# Design review: a minibinder against a YdhG-like protein

The starting design is a 94-residue helical minibinder that lies across a YdhG-like domain-containing protein from Gammaproteobacteria. All complexes described here are computer models, and the binding outcomes drawn from them are predictions, not measurements.

Target sequence: MKPTIESYLASLADDRQPAMTKLRSAIVNNLPSGFEEIMENMPSYVVPLSLFPAGYHCTPNTPLPFISFASQKNFVALYHFGMYADQELKDWFVAEYPKHMKTKLDMGKSCVRFKKPDQIPFELIAELAARRTVDEWLACYQNVKPR

Starting design: MYKKSKKLAIKLLKFMMKKGPFPFLFKKQGKKILKAYRKGEEISDKDFDNFMELLEVHADFAVDKFKDKKGEEIADKLEKLLEELLEEYKKEKQ

The two are predicted to dock like this:
Amino acid sequence: MKPTIESYLASLADDRQPAMTKLRSAIVNNLPSGFEEIMENMPSYVVPLSLFPAGYHCTPNTPLPFISFASQKNFVALYHFGMYADQELKDWFVAEYPKHMKTKLDMGKSCVRFKKPDQIPFELIAELAARRTVDEWLACYQNVKPR
Amino acid sequence: MYKKSKKLAIKLLKFMMKKGPFPFLFKKQGKKILKAYRKGEEISDKDFDNFMELLEVHADFAVDKFKDKKGEEIADKLEKLLEELLEEYKKEKQ
């Protein structure tokens, strides 16, 4: 039986639950229309197959992902597939980060890591969540990944 | 043609199956690759590219999951295999 987002959040340690709940709110309240919140193995935001039937080319019959987040052992992780594929979006986020945070940005190719749950830039993440519409994400995705 | 990278990918997938949790993020595509290998078939370059993208995007999650479940020594071995595979893939893709 797969968890709900609510049961997932409830299963987290006390020092992670507030941060993860705020992170969900920052994303959900700011995502453009058309993205769908799902829970497979972590909270995820996707372009549903009803809007993009081709789906994610890496995993057949899977909605195209946009954002996911998870509580990892040593950090809270935000996975943003848009920043992996869209260099302009990534550059914007990197440039904006120090305006919100004194901590050094800990970023991989599509993953942003926050070691301290009380040091997450929720306002910046809300802005990031809002910065690409479904159509903009699809255009970027289709330009990078052949169908 | 990804001859060396495909061999390294099989090595990585066998390591993940033998040593620790098979991360759910790779499970579907990893099983597809292993199934083809066990039949003596070679996966298409397109399917391999899809797997490598999934691996590159989620590498940090996989290493952290192994560290959490199996300890730092085994996770370090996984991380080294991932680095070797990703480096060889970049060479062969050029």

Helix 3 of the binder makes most of the contact. Its N50, E53 and L54 meet the target loop around Y56, H57 and C58. Further along the helix, V57, H58 and F61 rest on a hydrophobic surface formed by the target's M42, Y79, F81 and Y84. The binder's E53, E56 and D60 form salt bridges with the target's K145, K109 and R113, respectively. From helix 2, the binder's F24 leans on target N41 and M42, and its Q29 reaches target C58.

Every mutation below is in the binder, and each design is built from the best design so far.

## Design 1: F24L and L54V

This pair is likely a setback. Both mutations shrink a hydrophobic side chain: F24 loses the ring that lies against target N41 and M42, and L54, which touches target Y56, becomes a shorter valine. Poorer surface coverage is a plausible cause, but the model cannot place this binder reliably, so the new contacts are unknown.

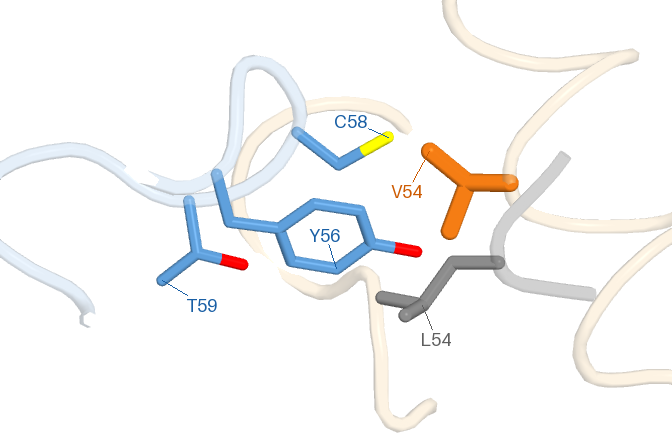
L54V near target Y56, C58 and T59, with the old side chain in gray, the new one in orange and target residues in blue. Throughout, dashed lines are the polar contacts of just the one model drawn; a bond that most other predictions lack is treated as absent in the text.

## Design 2: N50E, L54I, V57L and H58N

The complex with these mutations is likely looser than with the starting design. All four alter helix 3 contacts: N50 with target H57, L54 with target Y56, and V57 and H58 with target F81. No dependable pose emerges. Even the conservative swaps change side-chain shape and may spoil the fit, though none can be blamed individually.

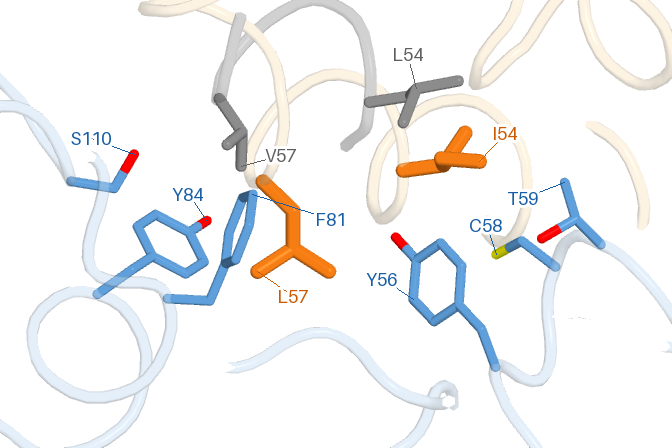
V57L and L54I beside target Y56, C58, F81, Y84 and S110.

## Design 3: F24L and E53K

The predicted effect on binding is negative. The binder's E53 hydrogen-bonds to target H57 and pairs with target K145, so lysine would put like charges together. That repulsion is only an inference, since the pose is uncertain and F24L also removes a ring. The starting design remains the base.

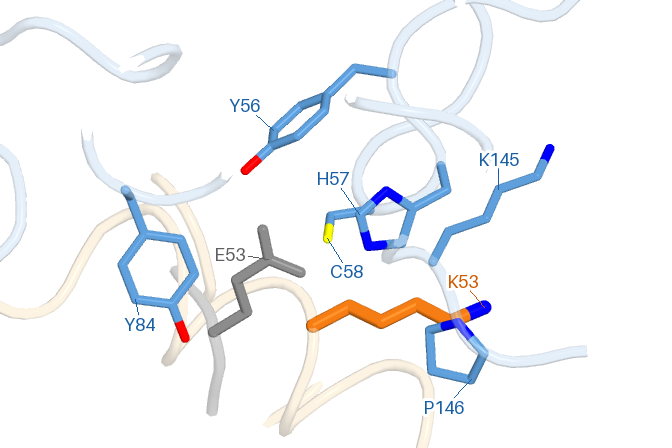
E53K with target H57, C58 and K145.

## Design 4: Q29E, E53D, F61I and K65H

These mutations likely make a better binder than the starting design. The shorter D53 keeps the negative charge and the hydrogen bond to target H57, but gives up the salt bridge to K145. The binder's I61 holds target Y79 and trades M42 for F81. E29 loses a hydrogen bond to the backbone of target C58 while adding contact with T59, and H65 makes no lasting contact.

Elsewhere, binder H58 gains target Y56, binder D60 gains target G108, and binder E56 lets go of target K109. With gains and losses so mixed, no single cause stands out. All four mutations carry forward.

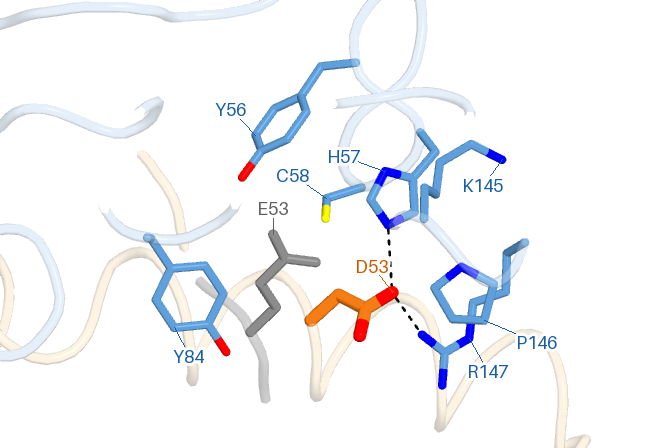
E53D with target H57, C58 and K145.

## Design 5: E29K, D53P, L54F and D68N

If tested, this design should come out far behind design 4. Proline removes the binder's hydrogen bond to target H57 and probably distorts helix 3, just where a bulkier F54 must fit against target Y56 and C58. E29K reverses a charge beside the same loop, and D68N neutralizes one near target K73. The model finds no convincing placement, so these explanations remain tentative.

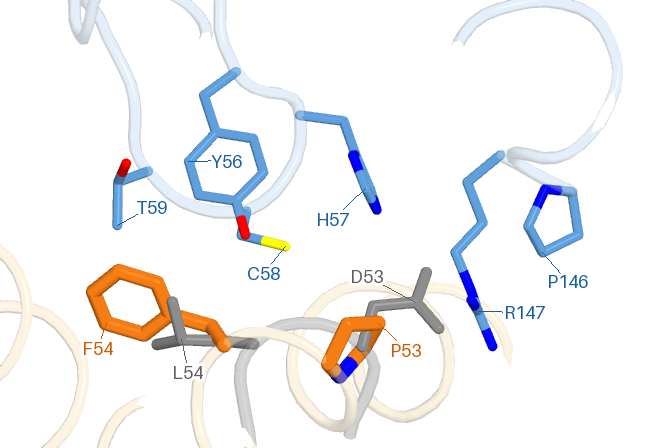
D53P and L54F laid onto the earlier design's pose, near target Y56, H57 and C58.

## Design 6: F24H, K46R, D68E and K93I

Against design 4, this set likely loses on binding. The binder's D68 hydrogen-bonds to the backbone of target K73, whereas the longer E68 merely touches that residue. H24 still meets target N41, with a smaller, more polar ring. Positions 46 and 93 stay clear of the target, making 24 and 68 the likelier causes.

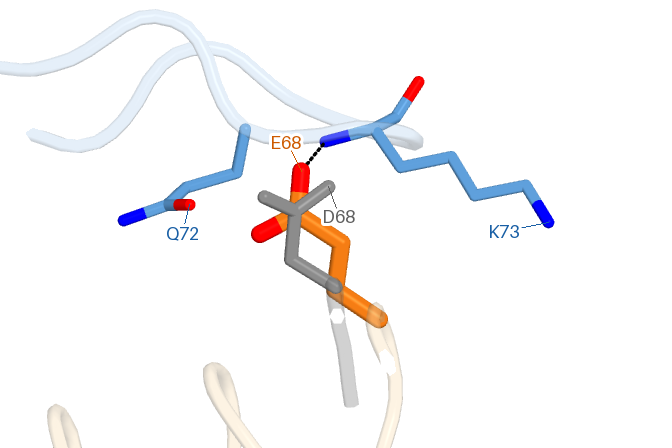
D68E next to target Q72 and K73.

## Design 7: F24Y, L25F, I61M and H65M

This combination is likely an improvement on design 4. On helix 2, Y24 lies against target E40, and its backbone hydrogen-bonds to target N41. The binder's L25 only grazes target T59, but F25 reaches target Y56 and P65.

On helix 3, M61 keeps target Y79 and F81 and recovers M42. M65 settles onto target N41 and M42, where histidine makes no stable contact. Flexible, nonpolar methionines seem well suited to this uneven surface, and the broader packing may outweigh binder D60 losing target G108 and its salt bridge to R113. All four mutations are kept.

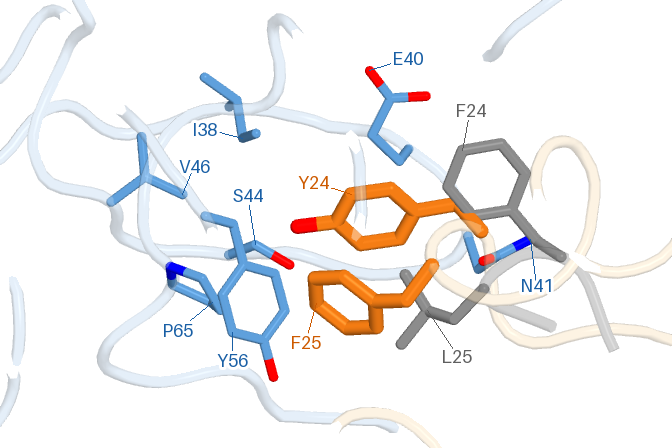
F24Y and L25F among target E40, N41, Y56 and P65.

## Design 8: P23A, Y24Q, D60L and D68E

The resulting complex is likely much looser than with design 7. The binder's D60 hydrogen-bonds to the backbone of target K109, which a leucine side chain cannot do. Y24Q removes the ring against target E40, P23A frees the adjoining binder loop, and D68E lengthens the side chain bonded to target K73. Without a trustworthy pose, their shares of the loss are unclear.

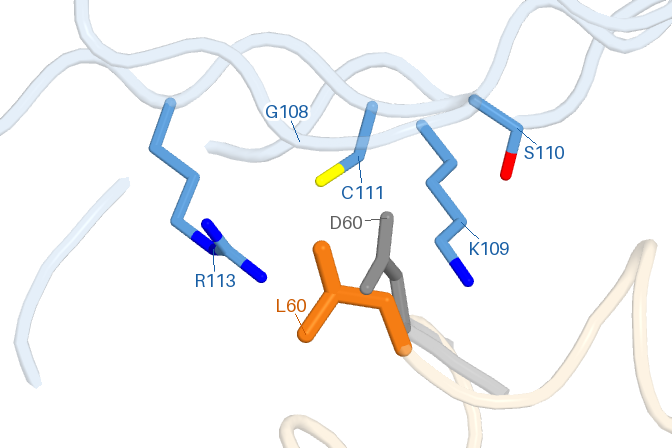
D60L superimposed on the earlier design's pose, beside target K109, C111 and R113.

## Design 9: E29Q, K67R, D68K and E72Q

Relative to design 7, the predicted effect on binding is positive. Where D68 bonds to the backbone of target K73, K68 bonds to that of target S71, still touching target Q72. Lysine's reach and hydrogen-bond donor probably suit a backbone carbonyl there. Binder R67 adds contact with target K73.

The binder's Q72 only brushes target N74, and the restored Q29 sits lightly on the target's C58 loop. Binder D64 loses a salt bridge to target R113. The four mutations go forward together.

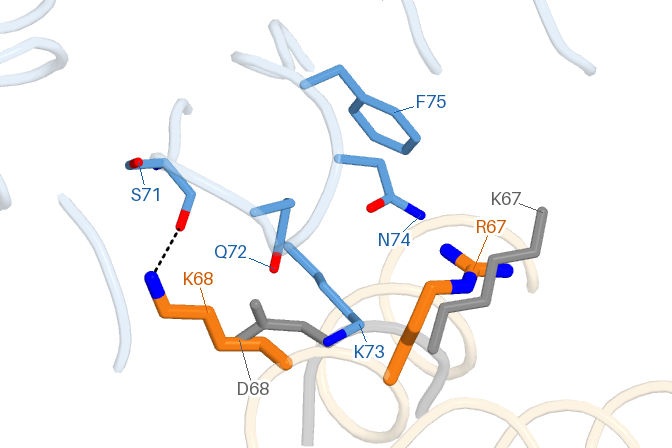
D68K and K67R along target S71, Q72 and K73.

## Design 10: P23Y, F25H, H58V and D64N

These mutations likely give a far poorer binder than design 9. H58V removes a hydrogen bond to target Y56 and a ring that rests on target F81. D64N neutralizes the side chain that hydrogen-bonds to target Y79. Binder positions 23 and 25 make only glancing contact in design 9, which points toward the helix 3 changes, but no reliable pose confirms this.

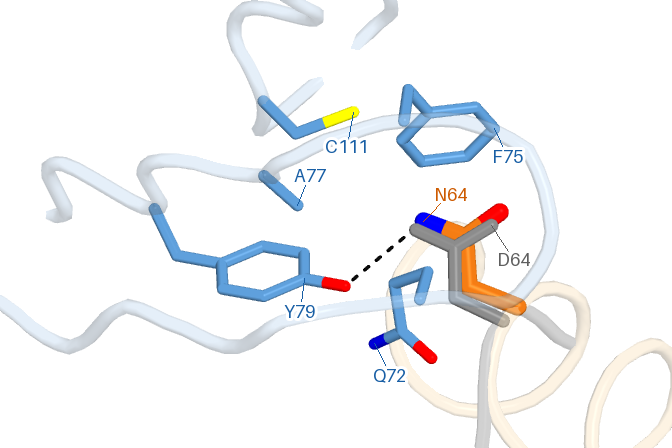
D64N with target Q72, F75 and Y79.

## Design 11: F25Y, R67S, K68R and L86Q

If tested, this design should come out about level with design 9. R68 preserves the hydrogen bond to the backbone of target S71, suggesting that either long basic side chain serves. Y25 sits more firmly on target Y56, T62 and P65, while the short S67 nearly loses target K73, and these shifts may cancel. Binder position 86 skims target K109 either way. Design 9 stays the base.

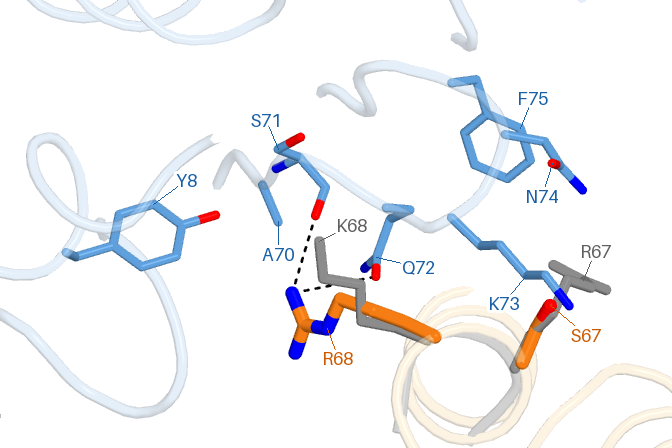
K68R and R67S near target S71, Q72 and K73.

## Design 12: E56V and M65I

Against design 9, this pair likely loses on binding. The binder's M65 spans target N41 and M42, but the shorter, branched I65 reaches only M42. V56 makes closer contact with target Y84 than glutamate does, evidently without rescuing the design. Lost reach at position 65 may be responsible, as may two β-branched residues that suit a helix less well.

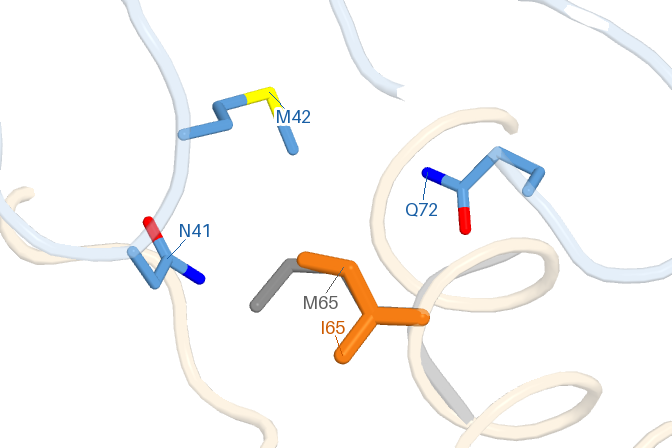
M65I against target N41 and M42.

## Design 13: F25Y, D60L, M61R and D64N

This set is likely a large setback from design 9. M61R brings a charge to the hydrophobic patch of target M42, Y79 and F81. D60L forfeits hydrogen bonds to the backbone of target K109 and S110, and D64N alters the partner of target Y79. The binder has no well-defined pose. Since F25Y is tolerated in design 11, the helix 3 mutations are the stronger suspects.

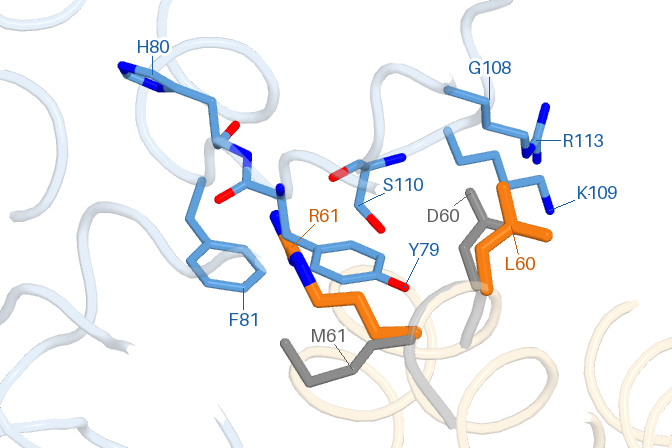
D60L and M61R overlaid on the earlier design's pose, with target Y79, F81, K109 and R113.

## Design 14: F25L, D53E, E56Q and R67K

The complex is likely about as tight as with design 9. There, binder D53 pairs with target K145; E53 instead hydrogen-bonds to target H57 and touches C58 and P146. Binder L25 meets target Y56, K67 holds target K73, and Q56 remains marginal at target Y84.

Binder Y24 gains packing with target N41 and K28 bonds to the backbone of target N61, while binder V57 slips off target F81. The exchanges appear to balance, and none is kept.

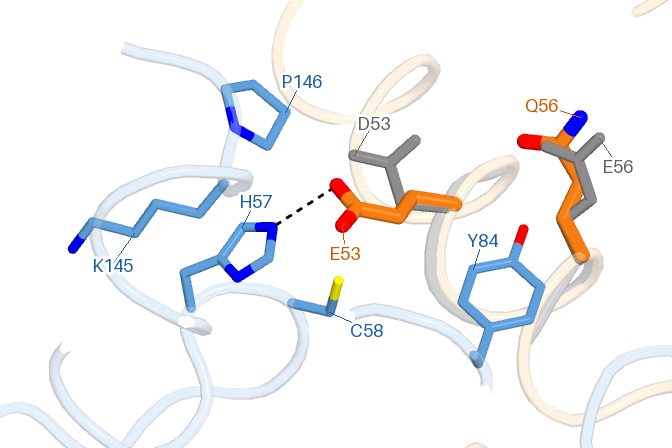
D53E and E56Q around target H57, Y84 and K145.

## Design 15: M52A and Q72D

Compared with design 9, the predicted effect on binding is positive. On helix 4, glutamine at 72 hardly reaches target N74, whereas D72 forms a salt bridge with target K73. Binder Y24 also gains target I38. The charge pair is the most direct explanation, although M52A, which has no stable target contact before or after, could help indirectly. Both mutations are kept.

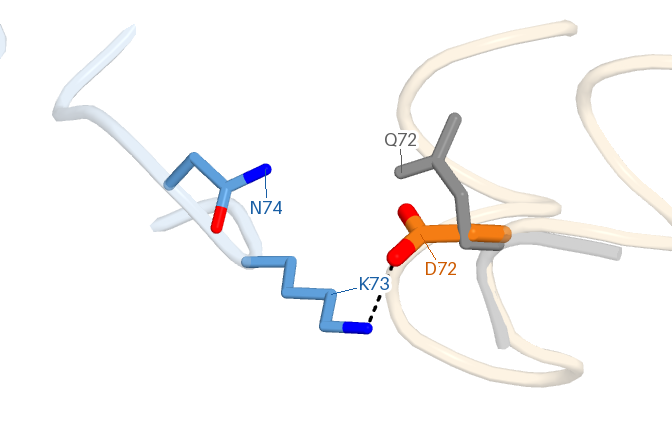
Q72D beside target K73 and N74.

## The final design

Design 15 is the best overall. It has a confidently modeled interface and is predicted to bind far better than the starting design, from which it differs by F24Y, L25F, M52A, E53D, F61M, K65M, K67R, D68K and E72D.

Final design: MYKKSKKLAIKLLKFMMKKGPFPYFFKKQGKKILKAYRKGEEISDKDFDNFADLLEVHADMAVDMFRKKKGDEIADKLEKLLEELLEEYKKEKQ

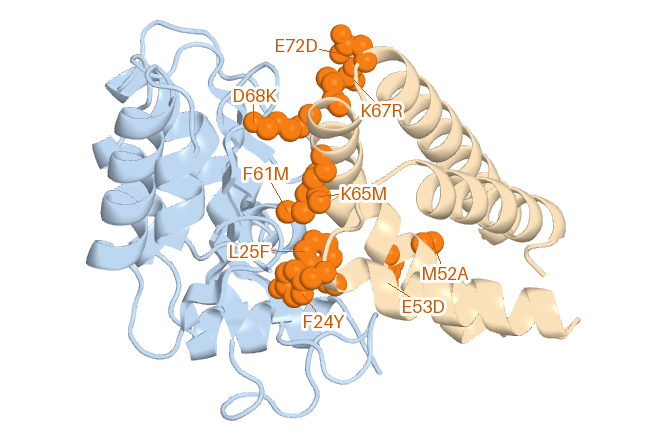
The final complex, with the target in pale blue, the binder in pale orange and side chains that differ from the start as orange spheres.

## What this target wants

Because the mutations come in groups, preferences at single positions are inferences. The predictions favor a helix 3 with a largely nonpolar center: L54 on target Y56 and C58, V57 on target Y84, and methionines at 61 and 65 covering target M42 and its neighbors. On helix 2, they favor a large aromatic ring at 24, while 25 accepts phenylalanine, tyrosine or leucine.

Around that center, the favored binder has an acid at 53 for target H57 and K145, H58 for target Y56 and F81, D60 for the target's K109 backbone and R113, and D64 for target Y79. At the far end, it has lysine or arginine at 68 for the target's S71 backbone, and R67 and D72 at target K73.

The predictions argue against proline or lysine at binder position 53, leucine at 60, arginine at 61, asparagine at 64 and glutamate at 68. Designs that replace L54 or H58, or shrink the side chain at 24 or 65, are also predicted to bind less well.